# Substitutions in a nanobody designed against an archaeal acetolactate synthase

The target was acetolactate synthase from a Nitrososphaerales archaeon, possibly a single domain of the protein.

Target sequence: MAVTQISVFVENKPGRFAEISTRLERAKVKTLAFCIADAGDFGIIRLVVNRPELATKALKGFAESSIHVIATSITKKFSVSKIAVLLRSKKINIDYAYTSTKPIGGNPTLILRVDDIARTEKALKEKGAKVLVQEDLS

Starting nanobody (the binder), numbered sequentially along the chain: QVQLQESGGGLVQAGGSLRLSCAASGNTDSSAPMGWYRQAPGKEREFVAAIFSRGITRYADSVKGRFTISRDNAKNTVYLQMNSLKPEDTAVYYCASLETQYWGQGTQVTVSS

Predicted structure:
């Protein structure tokens, strides 16, 4: 299964990330990667978690959406720049990227939002990069 | 890449109604948050309305109670019902993917007094 990102759209007010983090912790959901982005009229809190369905329940009432992302291991052979160059050579657009908070399976993990998940997975695997699936995050 | 196509704009008298449509094509997530923005000549693009998962919606104060955003997931289409139109609603209206901030080409709405 492709890795799920939960995007939470919040008003730009203090305390929203703390509330979201607390709800996830109380539901025993682990946050493996996150970032916070400014989309002008909204803040966007992006989360990759071990249990997306449980996270969605814990975040009932927030304006949220689930989308698929690529999760790939950062290694000496597959640095951030080497991954970016590979995807450029395949004309794959990267909308945004962030990293895991801790290593997953011994490696930092790069999270990528791309326009074509299947083509990106194929390109990375053909070069021998490790691409995670949601089951790897449980 | 998501392709966004707006339609339904036109000329309407003040007090009238229009319904805008935004058809999304390509490999789309049907629950992805979508929105409408508008830009009048000489002004900055401004937020109008958004729709999120499970039917959650948000509106700019200037359009609350007059405009309604809705979605038909089977058709991959987002709608903006605009009632009680005013001359200040005259603008090019853009459909947008909120997660990636892609915009369509826009549709002109002109409200005559």
């Amino acid at each position: 299964m492709a890795v799920t990102q939960i995007s939470v759209f919040v008003e730009n007010k203090p305390g929203r990330f703390a509330e979201i983090s607390t709800r996830l912790e109380r539901a025993k959901v682990k946050t493996l990667a996150f970032c916070i982005a400014d989309a002008g009229d909204f803040g966007i809190i992006r989360l990759v978690v071990n249990r997306p369905e449980l996270a969605t329940k814990a975040l009932k009432g927030f304006a949220e959406s689930s989308i698929h992302v690529i999760a790939t291991s950062i290694t000496k052979k597959f640095s951030v720049s080497k991954i970016a160059v590979l995807l450029r050579s395949k004309k794959i657009n990267i909308d945004y990227a962030y990293t895991s908070t801790k290593p997953i399976g011994g490696n930092p993990t790069l999270i990528l939002r791309v326009d074509d998940i299947a083509r990106t997975e194929k390109a990375l695997k053909e070069k021998g990069a490790k691409v995670l699936v949601q089951e790897d995050l449980s | 890449q998501v392709q966004l196509q707006e339609s339904g704009g036109g000329l309407v008298q003040a007090g009238g109604s229009l319904r805008l449509s935004c058809a999304a094509s390509g490999n789309t997530d049907s629950s992805a948050p979508m929105g409408w923005y508008r830009q009048a000549p000489g002004k900055e693009r401004e937020f109008v309305a958004a729709i999120f998962s499970r039917g959650i919606t948000r509106y700019a104060d200037s359009v609350k109670g007059r405009f309604t955003i809705s979605r038909d997931n089977a058709k991959n289409t987002v709608y903006l019902q605009m009632n009680s139109l005013k001359p200040e609603d005259t603008a090019v209206y853009y459909c947008a993917s909120l997660e990636t901030q892609y915009w369509g080409q826009g549709t002109q709405v002109t409200v005559s007094s």

All structures were computed, and every statement about binding rests on a prediction for the modelled interface rather than on a measurement.

1. The first round combined D29E in the binder's CDR1 with F52V in CDR2. D29 had rested against target I67, and F52 against target F9, F42 and A63. Predicted affinity was lower, and the starting sequence remained the working design. The variant could not be placed reliably, so either the longer acid or the lost aromatic ring may have been responsible.

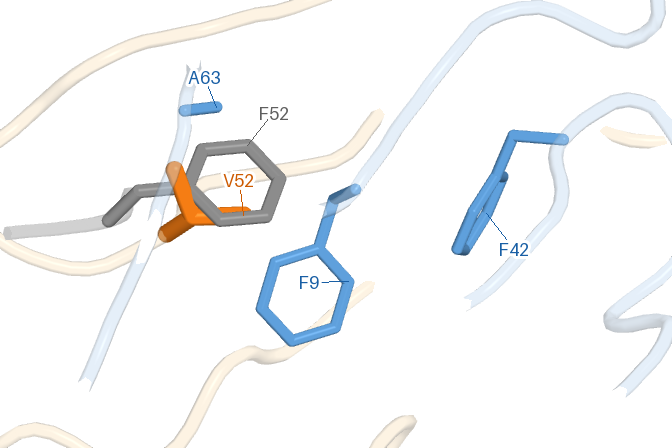
F52V with target F9, F42 and A63; in the close-ups, old side chains are gray, new ones orange and target residues blue. Dashes in these pictures mark polar contacts in a single prediction; the text follows the consensus of the predictions, so the two can differ.

2. S31N in CDR1 was paired with S53P in CDR2. S31 had only grazed target S65 and S66, whereas S53 hydrogen-bonded to target S65 and the E64 backbone. Predicted affinity increased, and both substitutions were kept. P53 packed against E64 and S65, while N31 found no stable partner. Proline may have stiffened the loop, but the contacts, with hydrogen bonds lost, did not explain the gain.

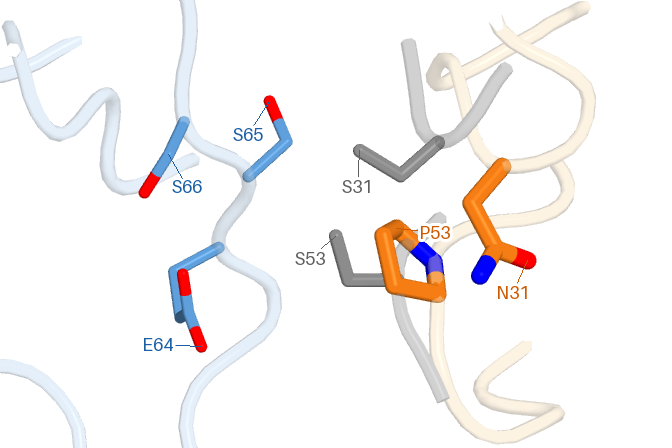
S53P and S31N with target E64, S65 and S66.

3. E99W and Y102F were made in CDR3. E99 had formed a salt bridge with target R46, hydrogen-bonded to Q5, S7, Y96 and R46, and packed against I67; Y102 had brushed target D95. The variant was expected to be a much weaker binder and was discarded. No dependable pose emerged. A bulky, uncharged indole probably suited this polar site poorly, although its effect was not isolated.

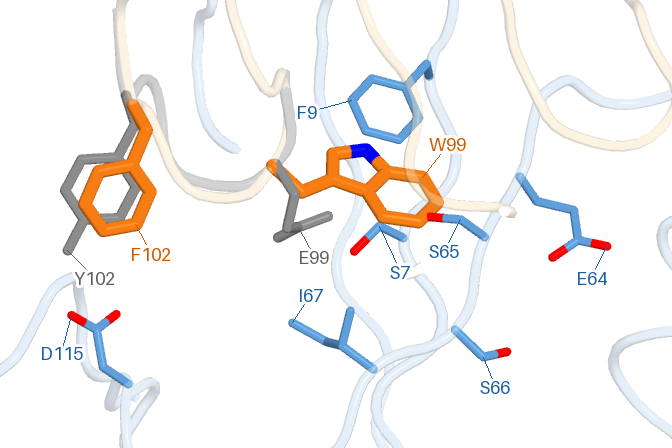
E99W and Y102F, laid onto the earlier design's pose, with target residues including S7, F9 and I67.

4. Q101R replaced a CDR3 glutamine that had no persistent target contact. Predicted affinity was essentially unchanged, and the working design stood. The arginine lay against target A39, and framework Y37 gained a hydrogen bond to target D41, but these additions apparently mattered little.

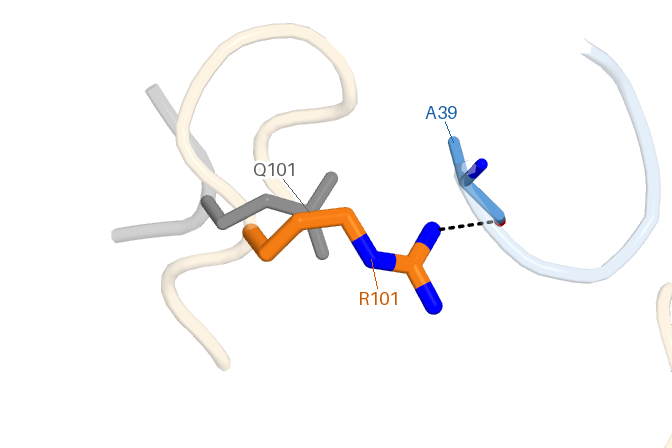
Q101R with target A39.

5. R58K altered a CDR2 arginine lying against target F42. The substitution was predicted to leave binding about the same and was not retained. Lysine made the same contact, suggesting that either long, basic side chain could serve.

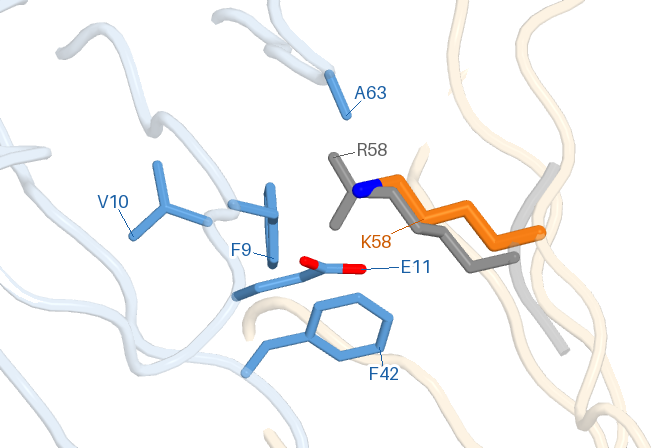
R58K with target residues including F9, F42 and A63.

6. E99G and T100P changed the CDR3 glutamate paired with target R46 and its neighbour, which lightly touched target D95 and R113. The pair was predicted to destabilize the complex and was set aside. P100 packed against D95, but G99 only skimmed target I44 and R46, and binder L98 lost contact with target F9. Removal of the carboxylate was a plausible cause, though proline may also have distorted the loop.

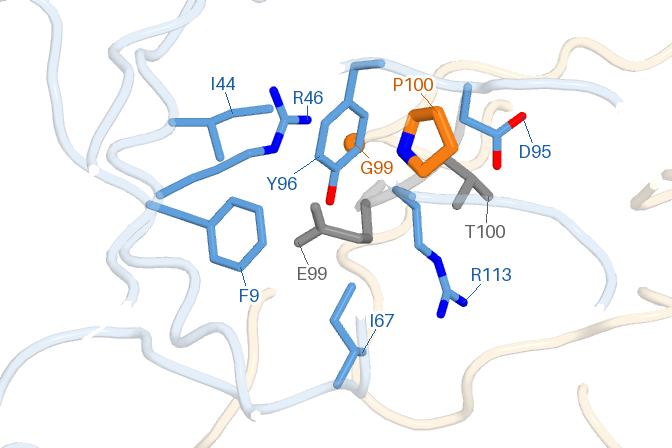
E99G and T100P with target residues including I44, R46, D95 and Y96.

7. L98S exchanged the CDR3 leucine that sat against target F9. Predicted affinity decreased sharply, so leucine stayed. The model gave no trustworthy pose. Because this substitution stood alone, it implied that a small, polar side chain could not replace nonpolar packing on F9.

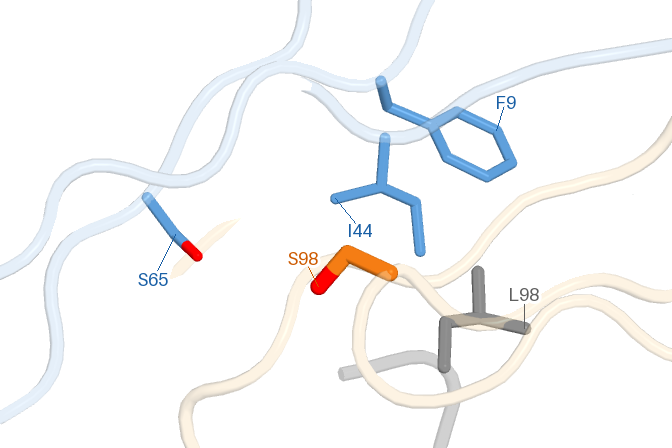
L98S with target F9, I44 and S65.

8. F52Y in CDR2 was combined with Y102L in CDR3. F52 had contacted target F9, F42 and A63, while Y102 still only grazed target D95. Predicted affinity stayed level, and neither substitution was adopted. Y52 kept F9 and A63, binder L98 picked up F42, and L102 had no lasting contact. Preserving a ring at position 52 probably preserved the main packing.

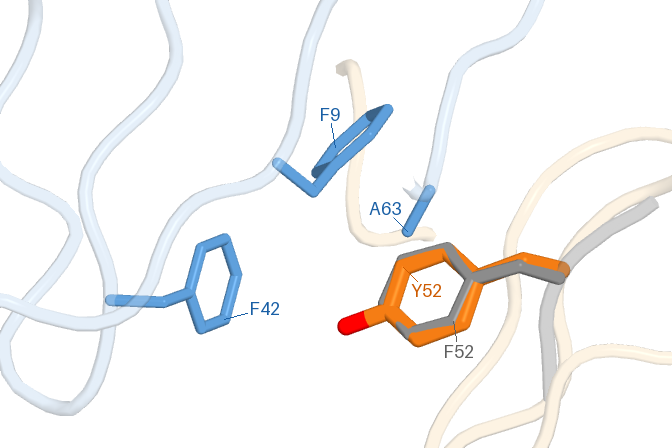
F52Y with target F9, F42 and A63.

9. This round joined D29H in CDR1 with I56L and R58I in CDR2. D29 had been just touching target S66, I56 lay on target A63, and R58 on target F42. The combination was predicted to diminish binding greatly and was dropped. With no reliable pose, the loss could not be assigned to the removed charges or to the reshaped side chain at position 56.

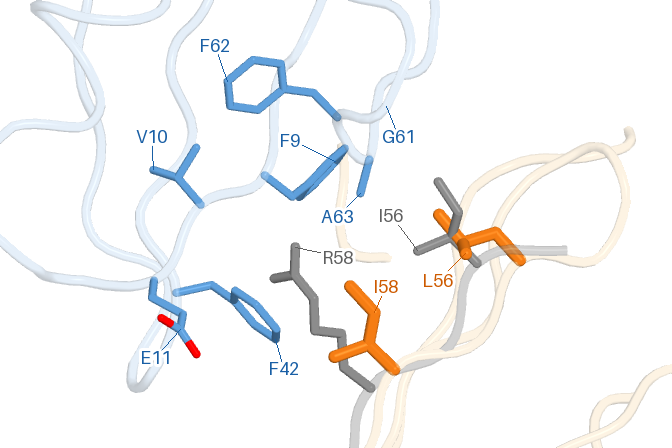
I56L and R58I with target residues including F42, G61 and A63.

10. P53S in CDR2 accompanied E99D and Q101R in CDR3. P53 had packed against target E64 and S65, E99 held its polar network around target R46, and Q101 lacked a regular partner. Predicted affinity was higher, and this variant became the working design. S53 hydrogen-bonded along target E64, S65 and S66. D99 lost Q5 but kept S7, Y96 and the R46 salt bridge, while R101 brushed A39. In CDR1, N27 and D29 gained hydrogen bonds to target D116 and H68, respectively. The shorter acid may have let the loops settle differently, but no substitution could be credited alone.

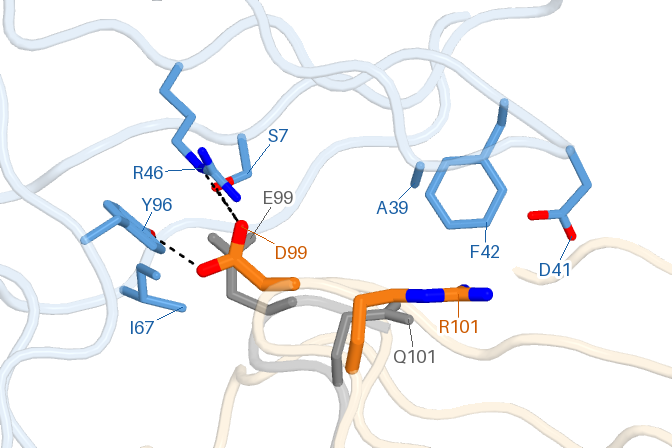
E99D and Q101R with target residues including S7, A39, R46 and Y96.

11. R101M and Y102W came next, both in CDR3. R101 had touched target A39 only lightly, but Y102 now hydrogen-bonded to target N93 and D95 and packed against the latter. The variant was expected to be a weaker binder and was not kept. M101 still grazed A39, and W102 retained only a hydrogen bond to D95. The indole may have matched this polar patch less well, although the lost charge at 101 could also have contributed.

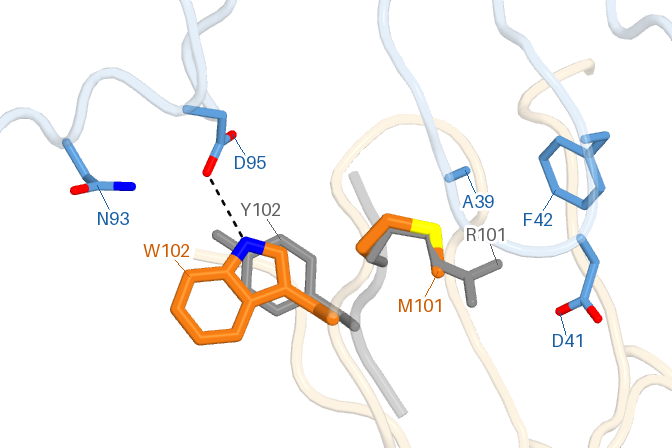
Y102W and R101M with target residues including A39, N93 and D95.

12. Y102L, made alone, replaced the same tyrosine bonded to target N93 and D95. Predicted affinity decreased, leaving the working design as it was. Leucine made no sustained contact, and binder Q1 lost its backbone hydrogen bond to target D115. The contrast with round 8 suggested that tyrosine mattered once it was positioned to form hydrogen bonds.

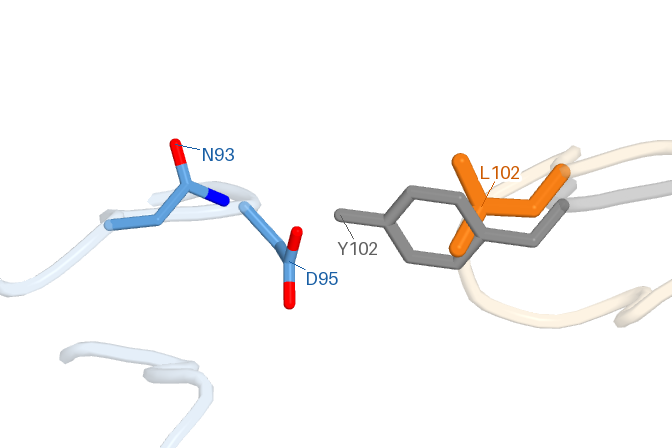
Y102L with target N93 and D95.

13. N31G in CDR1 was tested with L98M in CDR3. N31 had bonded to target S65 through its backbone, and L98 packed against target F9 and F42. Together they were predicted to boost binding, and both were carried forward. G31 and M98 kept the same partners, so the contacts did not account for the gain. Flexible methionine may have fitted the rings better, or glycine may have eased loop strain.

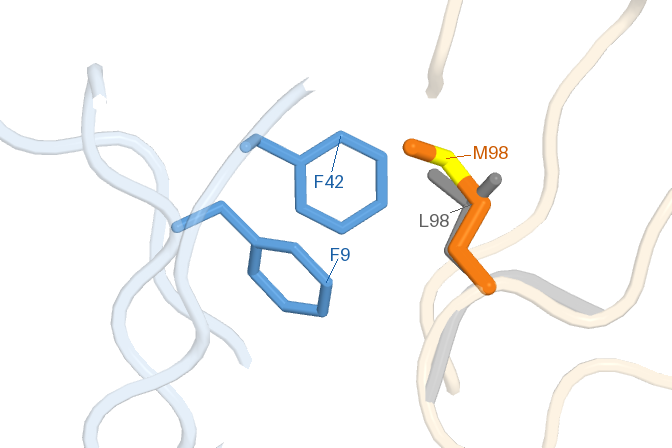
L98M with target F9 and F42.

14. D29S changed a CDR1 aspartate that by now packed against target I67, hydrogen-bonded to H68 and formed a salt bridge with R113. Predicted affinity was far lower, and aspartate was retained. Serine made only glancing contact with these residues, presumably lacking the charge and reach to hold them.

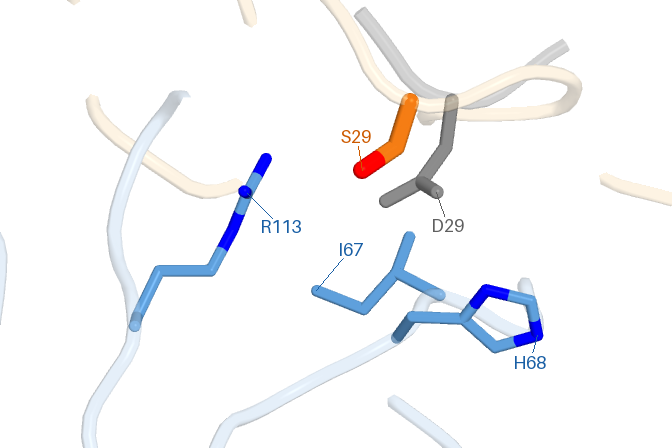
D29S with target I67, H68 and R113.

15. A32E replaced a CDR1 alanine in marginal contact with target S65 and I67. It was predicted to stabilize the complex and was adopted. E32 formed a salt bridge with target R113, which also gained a salt bridge from binder D99 and packing from D29 and T100. These interactions apparently outweighed the hydrogen bonds lost by binder N27 and G31.

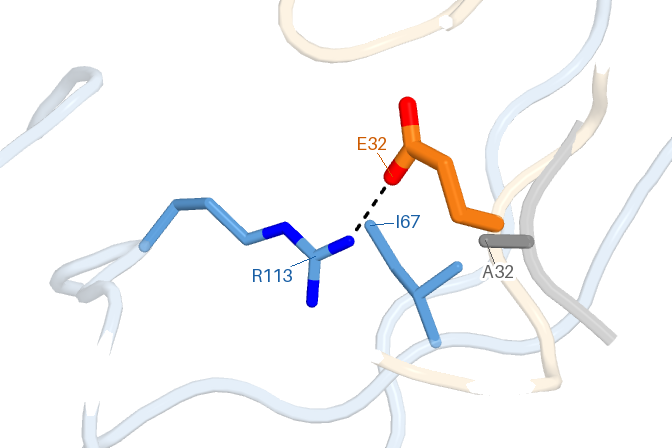
A32E with target I67 and R113.

The design from round 15 was the best overall, with a confidently modelled interface and far higher predicted affinity than the start. It differed from the start by S31G, A32E, L98M, E99D and Q101R, position 53 having returned to serine.

Final sequence: QVQLQESGGGLVQAGGSLRLSCAASGNTDSGEPMGWYRQAPGKEREFVAAIFSRGITRYADSVKGRFTISRDNAKNTVYLQMNSLKPEDTAVYYCASMDTRYWGQGTQVTVSS

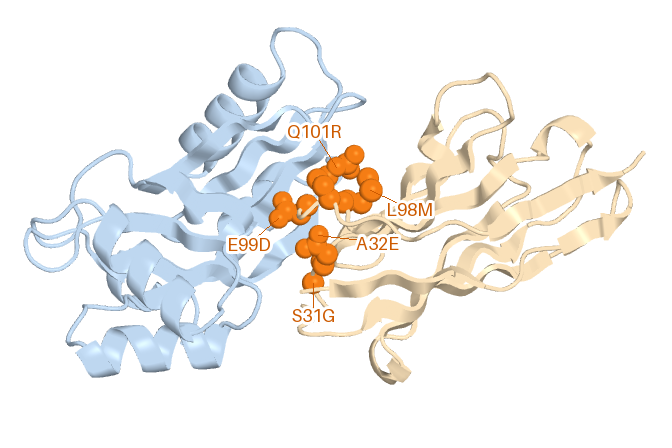
The final complex, with the target pale blue, the binder pale orange and side chains that differ from the start as orange spheres.

The predictions favored a binder that met the target's arginines with acids: aspartate at 29 for R113 and H68, glutamate at 32 for R113, and an acid at 99, aspartate in the best design, for R46, S7 and Y96. Against target F9, they favored a sizeable nonpolar residue at binder position 98 and an aromatic ring at 52. Binder S53 supplied hydrogen bonds along the target's E64 to S66 strand, beside the salt bridge from binder R54 to E64, and tyrosine suited position 102 once it reached target N93 and D95. Conservative substitution at 58 and glutamine or arginine at 101 were tolerated. The clearest choices to avoid were serine at 29 or 98 and leucine in place of a hydrogen-bonded Y102. Variants that removed the acid at 99 or the ring at 52 were also predicted to bind more weakly, though each carried another substitution.